Researcher: The target is a ricin B lectin domain-containing protein, possibly just one domain of it, with this sequence: MSGAGSLAAVGEGAYVLRNVGSGLLLEVEDGRKGSGANVRQGEEDGSPAQLWRVTEVHPGSGLRHLTNAGSGKRLDVTGASTENGANVQQWKANNYGAQEWLLEQDTAAPGTFTLTNYASGLLLEVADDSTEPGANVQQWEDRDRPGQWWRLESR

The starting design is a 93-residue minibinder: MDKELSKDEAIALFFRGLQGVHAYLYDEFKDKLSEEQEDELGEILDEAEDIAEDKFYEWLGSSPNYRTSDVEAILKEFRKEVEEKAKKLLEKQ

In silico complex, binder last:
Amino acid sequence: MSGAGSLAAVGEGAYVLRNVGSGLLLEVEDGRKGSGANVRQGEEDGSPAQLWRVTEVHPGSGLRHLTNAGSGKRLDVTGASTENGANVQQWKANNYGAQEWLLEQDTAAPGTFTLTNYASGLLLEVADDSTEPGANVQQWEDRDRPGQWWRLESR
Amino acid sequence: MDKELSKDEAIALFFRGLQGVHAYLYDEFKDKLSEEQEDELGEILDEAEDIAEDKFYEWLGSSPNYRTSDVEAILKEFRKEVEEKAKKLLEKQ
């Protein structure tokens, strides 16, 4: 039952998202509540800003919303951009694909996922493969790099 | 220049514009407001965005064609509403 494509391992629920390249968690900067607040990576601190509720957009589609437990806002590509390097933020729930993420497991590294934004086709990544706390998160084309790989850890 | 858009292009234009106007207005007013008034500006933006989104989706669902000017008109109303309310917020000093 290794993570060889098991969708049950990413069932609906609360998760932290740990970047494979850095070991750090996806978080809303400073625990801010507002739409437009930035998302980055940070050291695990147990705060709700690092906890994300994963829910299905449509049953069976593979698309997910990621809702921050601290703010109630969704992981969102800023400005609905389709460009490499566009920022990722939180924003109040809407019905657009910039808040919809396809989670795909890496068959060579079970338990490791890429998150592809539905509107852009680009991957969630830590900028420049940084391993530093506070480094920004953005979208970029698949470069097969550890900064684009995430472990979802149930909480 | 008024361009015909696909449905997806109209949606992308609307949200890109909405978030861009939000960022511009926040930057324009934040240094003029107290900390408490910044929170009020956030509420003004959230409410106006809901109205603009409702208008956008109603238009999207009822229109036979999607033109750039239609999306821009909705965004212009959003901007005007926030600017009027933000100016009133400043006048309460």

How does it sit?

Modeller: The structures and binding changes here are all computed predictions, not measurements. On the binder's first helix, Ile11 and Phe15 rest against the target's Tyr96, and Phe15 also meets Asn94. The binder's Gln19 hydrogen-bonds to the target's Asp76, Gln89 and Gly79 backbone. It also lies against the target's Trp91, as do the binder's His22 and Glu49. From the second helix, Asp50 and Glu53 form salt bridges with the target's Lys92.

Researcher: What happens with leucine in place of the binder's Ile11?

Modeller: The edit is predicted to be beneficial, and this variant becomes the baseline. Both side chains lie against the target's Tyr96. Leucine branches farther from the backbone, which may suit the helix or the ring better, but the contacts show no difference.

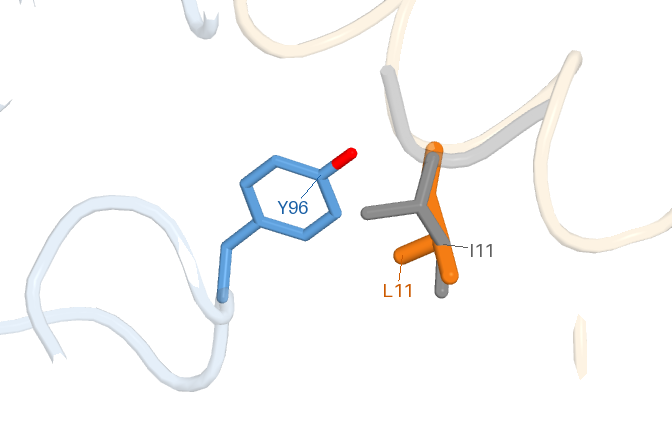
Leucine in place of Ile11 beside the target's Tyr96, with the old side chain gray, the new one orange and target residues blue. In every panel, a dashed line is a polar contact in that particular model; some don't hold up in repeat predictions, and the text doesn't count them.

Researcher: And isoleucine back in place of Leu11, together with leucine in place of Gln19?

Modeller: That variant ranks far lower, and the model cannot place it reliably. Leucine cannot make Gln19's hydrogen bonds to the target's Asp76, Gln89 and Gly79. That is a plausible cause, since the starting design accommodates Ile11, but this pair does not separate the edits.

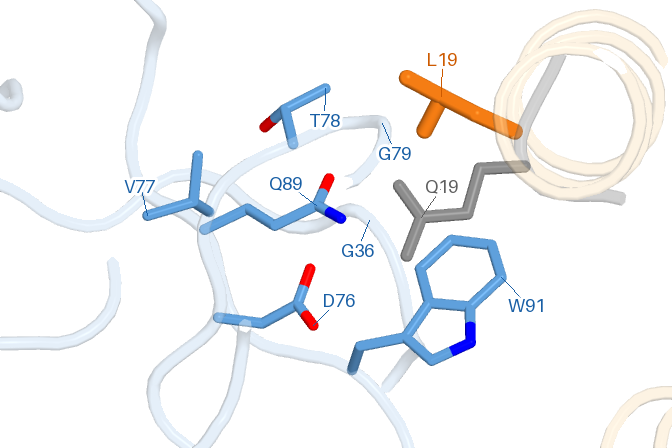
Leucine in place of Gln19, with the target's Asp76, Gly79, Gln89 and Trp91.

Researcher: How about glutamine in place of Glu49, with aspartate in place of Gly61?

Modeller: The pair ranks higher, and both edits carry forward. In the baseline, Glu49 rests against the target's Lys92. Glutamine keeps that contact and adds a hydrogen bond to the target's Trp91. Position 61 has no lasting target contact either way. Elsewhere, the binder's Asp46 gains a salt bridge to Lys73, while its Glu53 loses the one to Lys92 and its His22 loses a hydrogen bond to the Ser35 backbone. The new bonds may outweigh the losses, but neither edit can be credited alone.

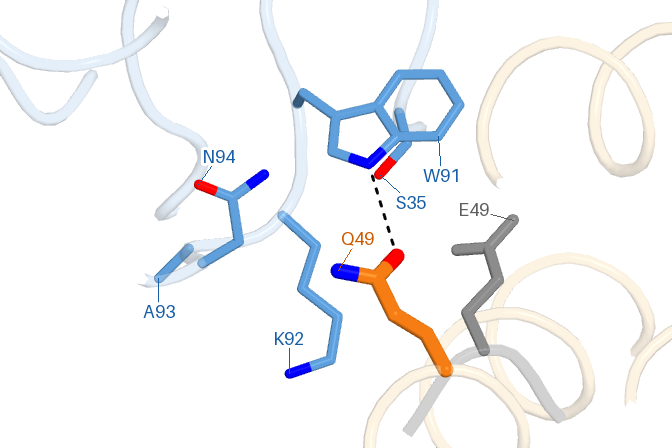
Glutamine in place of Glu49, near the target's Trp91 and Lys92.

Researcher: What does asparagine in place of Gly42 do?

Modeller: It is predicted to be beneficial and joins the baseline. Glycine makes no consistent contact from this spot on the second helix, while asparagine grazes the target's Gly34. So light a touch explains little; replacing a flexible glycine may also steady the helix.

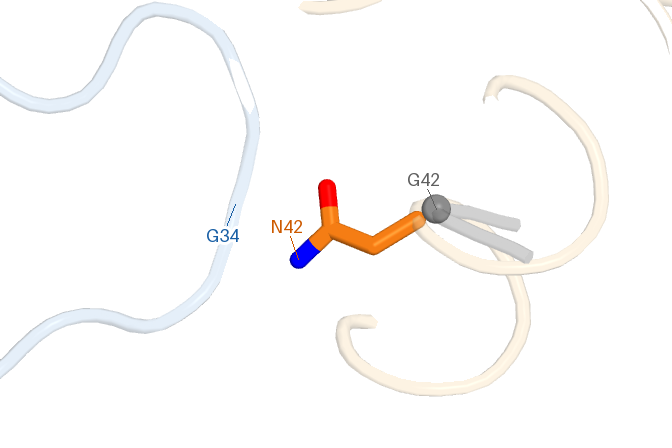
Asparagine in place of Gly42, near the target's Gly34.

Researcher: And aspartate in place of Phe15?

Modeller: The prediction is strongly deleterious. Phenylalanine lies against the target's Asn94 and Tyr96, whereas aspartate reaches only Tyr96. The binder's Gln49 also loses its hydrogen bond to Trp91, although its Glu38 gains a salt bridge to Arg32. A small charged group is probably a poor substitute for a broad nonpolar ring against this loop.

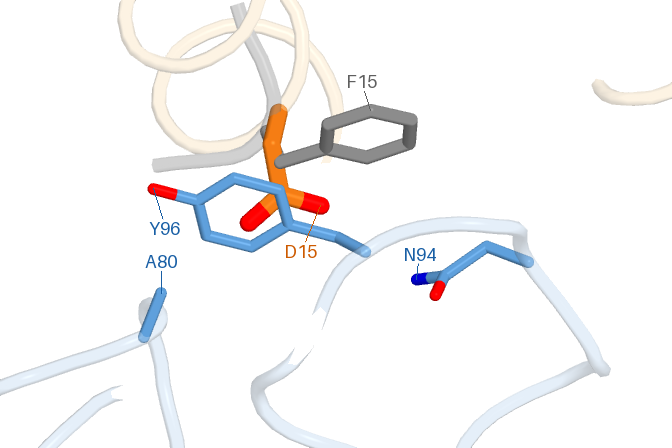
Aspartate in place of Phe15, with the target's Ala80, Asn94 and Tyr96.

Researcher: What about arginine in place of Glu53?

Modeller: This variant ranks much lower. Glutamate only brushes the target's Ala93 and Asn94, while arginine hydrogen-bonds to the Ala93 backbone and lies against Asn94. The binder's His22 loses contact with Ser35. The added contacts do not explain the drop, but a positive charge near the target's Lys92 may be unfavorable.

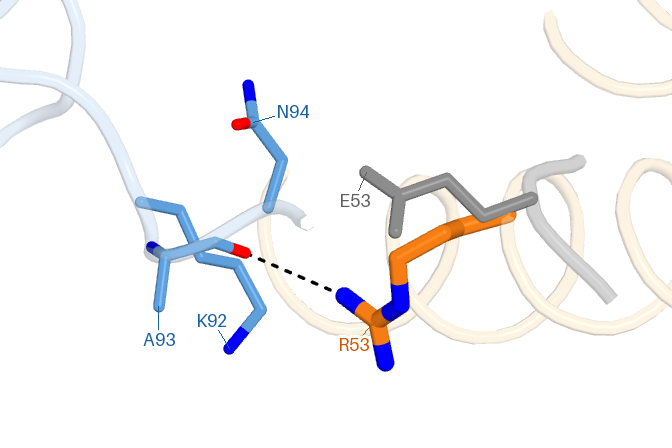
Arginine in place of Glu53, with the target's Lys92, Ala93 and Asn94.

Researcher: Suppose we have glutamate in place of Gln19 and asparagine in place of Gln93?

Modeller: Together they are predicted to be deleterious. Glutamate keeps the hydrogen bonds to the target's Gln89 and Gly79 backbone, and still meets Trp91. However, the hydrogen bond to Asp76 gives way to two negative charges close together. The binder's residue 93, at the end of its chain, stays clear of the target in both forms. Repulsion is the likely cause, though the edits come together.

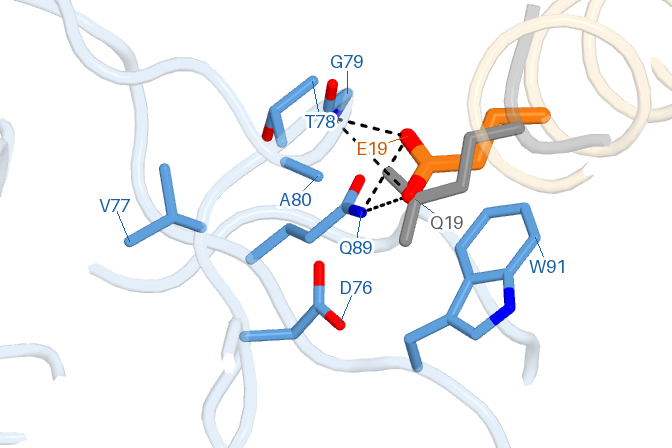
Glutamate in place of Gln19, among the target's Asp76, Gly79, Gln89 and Trp91.

Researcher: How does leucine in place of Asp46 fare?

Modeller: It ranks far lower, with no dependable binding pose. Aspartate forms a salt bridge with the target's Lys73 and lies against Lys92. Leucine cannot pair with either charge, which suggests that these lysines favor an acidic neighbor.

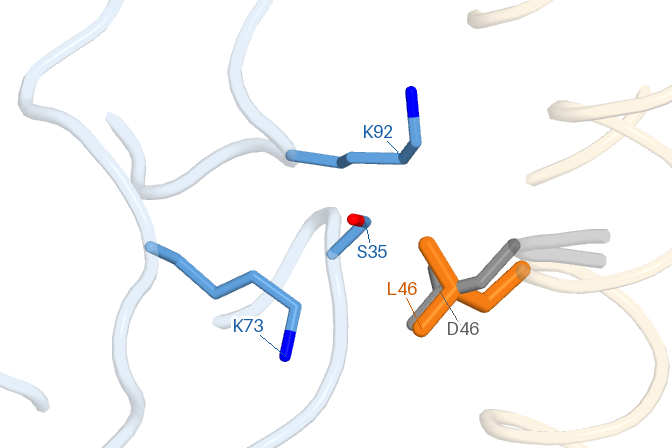
Leucine in place of Asp46, with the target's Ser35, Lys73 and Lys92.

Researcher: And leucine in place of Gln19 on its own?

Modeller: That is predicted to be strongly deleterious, and the binder's placement becomes uncertain. Glutamine's amide can both donate and accept hydrogen bonds, suiting the target's Asp76, Gln89 and Gly79 backbone. Leucine might still pack against Trp91, but would presumably leave those groups without a partner. This edit alone is enough to produce the kind of drop seen when it is paired with Ile11.

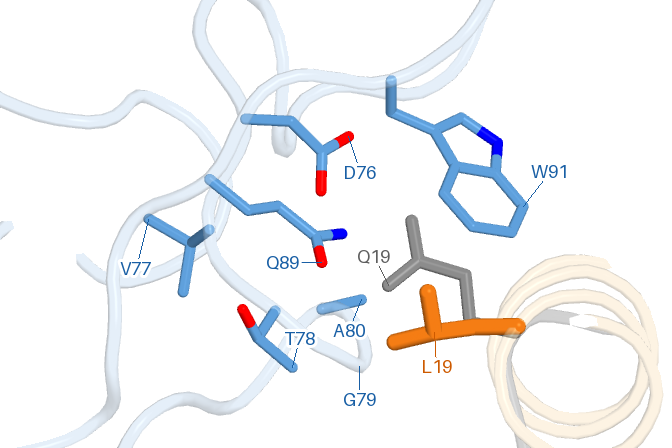
Leucine in place of Gln19, beside the target's Asp76, Gly79, Gln89 and Trp91.

Researcher: What about threonine in place of Arg16, plus tryptophan in place of Asp46?

Modeller: The variant ranks far lower, and the model settles on no trustworthy arrangement. In the baseline, Arg16 reaches from the first helix to hydrogen-bond with the backbone of the target's Gly79 and Ala80. Threonine is probably too short for that, and tryptophan cannot keep the salt bridge to Lys73. Either could matter, so the importance of Arg16 remains open.

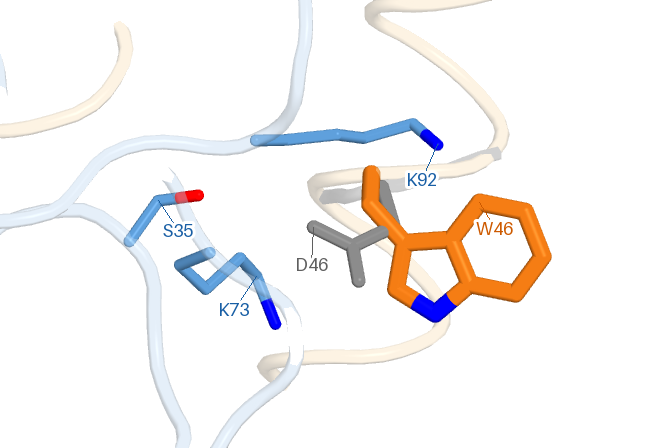
Tryptophan in place of Asp46, laid onto the baseline's pose, with the target's Ser35, Lys73 and Lys92.

Researcher: And leucine in place of His22?

Modeller: The predicted effect is strongly deleterious. Histidine lies against the target's Ser35 and Trp91, and leucine keeps only Trp91. The binder's Gln19 loses its hydrogen bonds to Gly79 and Gln89, and its Leu11 leaves Tyr96. New contacts with the target's Ser35, Gly36 and Ala80 appear elsewhere, but apparently do not compensate. Histidine's flat, polar ring may help hold the first helix in position.

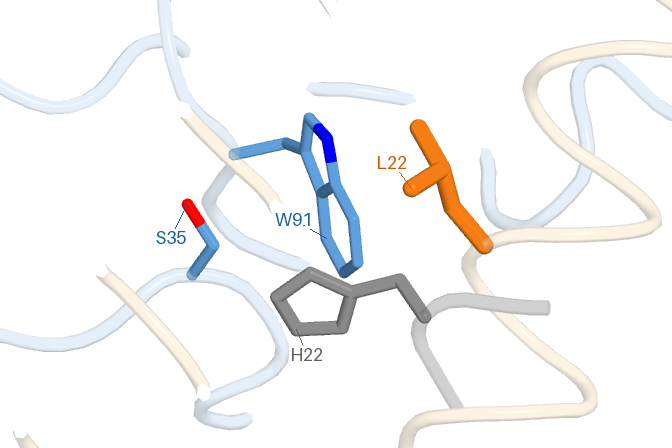
Leucine in place of His22, with the target's Ser35 and Trp91.

Researcher: What comes of isoleucine in place of Asn42?

Modeller: It ranks lower. Isoleucine sits more fully against the target's Gly34 than asparagine does, so closer contact is not enough. This spot may prefer a modest polar side chain to a branched hydrophobic one, though the contacts do not settle it.

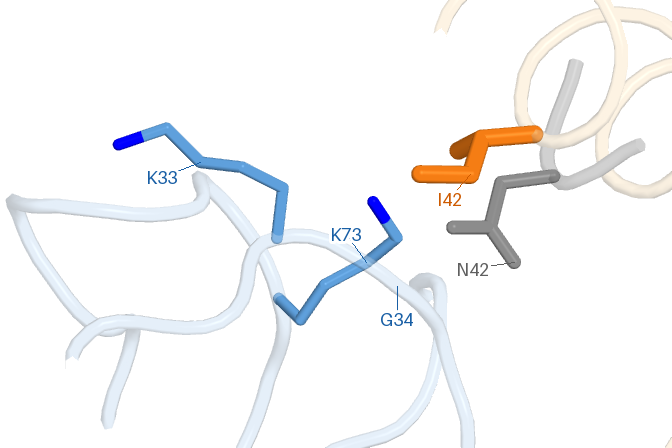
Isoleucine in place of Asn42, near the target's Lys33, Gly34 and Lys73.

Researcher: How about leucine in place of Ala12?

Modeller: The edit is predicted to be strongly beneficial and enters the baseline. Alanine, on the first helix, just grazes the target's Tyr96, and leucine lightly touches both Tyr96 and Ala80. It may extend the nonpolar patch formed by the binder's Leu11 and Phe15, but such faint contacts do not account for the size of the gain.

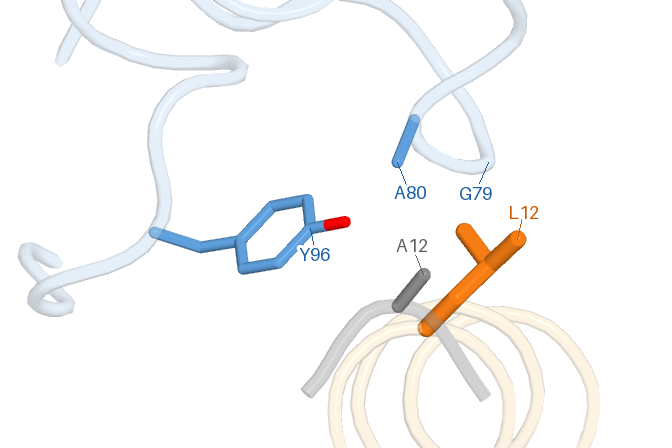
Leucine in place of Ala12, with the target's Gly79, Ala80 and Tyr96.

Researcher: And asparagine in place of Gln93 by itself?

Modeller: It is predicted to be neutral, so the baseline stays. Neither side chain at this end of the binder holds any contact with the target. That supports glutamate at position 19 as the cause of the drop in the earlier pair.

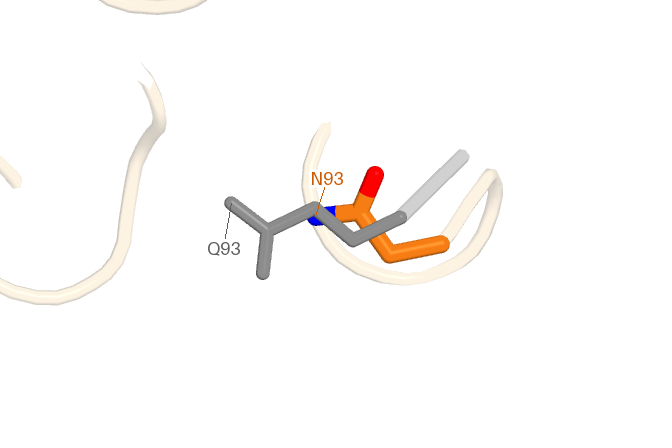
Asparagine in place of Gln93, with no target residue close enough to draw.

Researcher: What does alanine in place of Leu90 do?

Modeller: The variant ranks about level with the baseline and is not carried forward. This position is on the binder's third helix, and neither residue engages the target, which fits the lack of change.

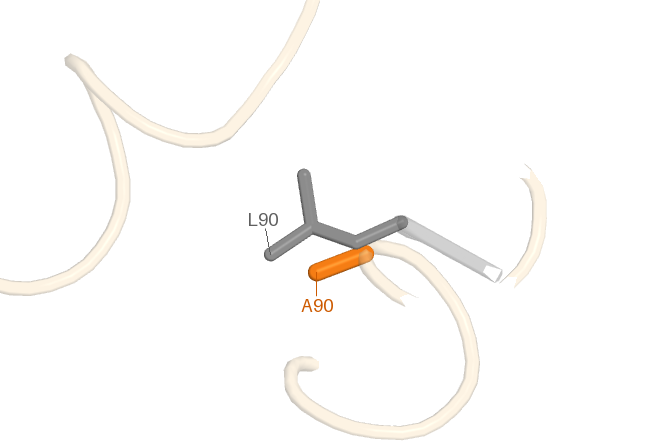
Alanine in place of Leu90, with no target residue near enough to show.

Researcher: And serine in place of Leu12, with tyrosine in place of Gln19?

Modeller: The combination ranks lower. Serine still grazes the target's Tyr96 but no longer reaches Ala80. Tyrosine hydrogen-bonds to the target's Asp76 and Asn94 and lies against Gly79, Ala80 and Trp91, but lacks glutamine's bonds to Gln89 and the Gly79 backbone. The binder's Arg16 also shifts from Gly79 toward Ala80. The loss of leucine, the rearranged hydrogen bonds or both could be responsible.

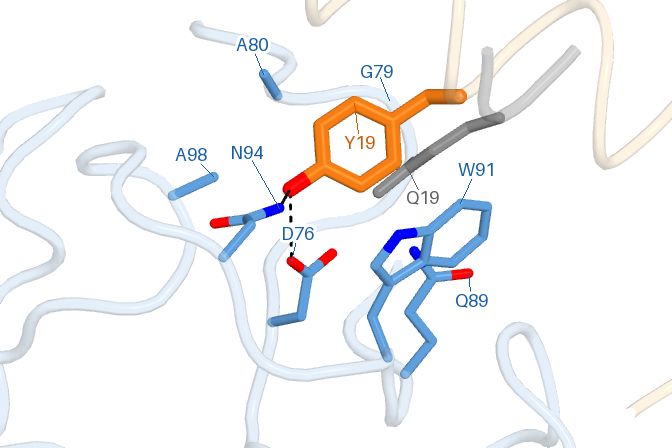
Tyrosine in place of Gln19, with the target's Asp76, Gly79, Ala80, Gln89, Trp91 and Asn94.

Researcher: Which design comes out best overall?

Modeller: The one carrying Leu11, Leu12, Asn42, Gln49 and Asp61. It ranks far higher than the starting design, and its interface is predicted with confidence. Its sequence is: MDKELSKDEALLLFFRGLQGVHAYLYDEFKDKLSEEQEDELNEILDEAQDIAEDKFYEWLDSSPNYRTSDVEAILKEFRKEVEEKAKKLLEKQ

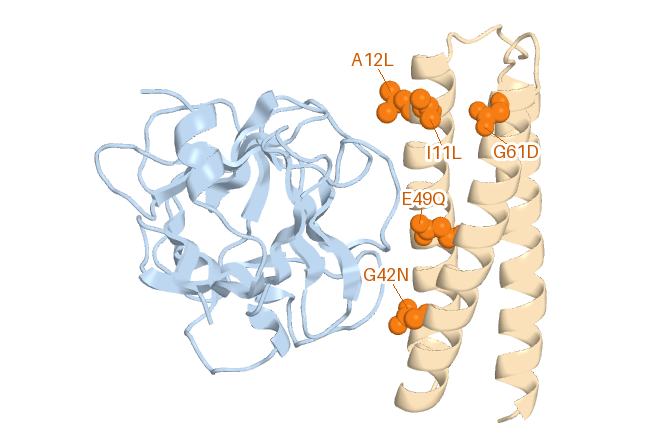
The whole final complex, with the target pale blue, the binder pale orange and the side chains that differ from the start as orange spheres.

Researcher: So what does this target want from a binder?

Modeller: The predictions favor a neutral amide at binder position 19, bonding to the target's Asp76, Gln89 and Gly79 backbone, with histidine at 22 against Ser35 and Trp91. Around the target's Tyr96 they favor nonpolar side chains: leucine at 11 and 12, and phenylalanine at 15. Facing Lys73 and Lys92 they favor acidic ones, with the clearest evidence for the binder's Asp46. Asparagine is the preferred residue of those tried at 42. The binder's Arg16, Gln49 and Asp50 also make polar contacts, though none is tested alone.

The predictions argue against leucine at 19, 22 or 46, isoleucine at 42, aspartate at 15, a negative charge beside the target's Asp76 and arginine at 53 near its Lys92. Extra contacts do not reliably improve predicted binding; matching each side chain's charge and polarity to its patch of the target is the better guide.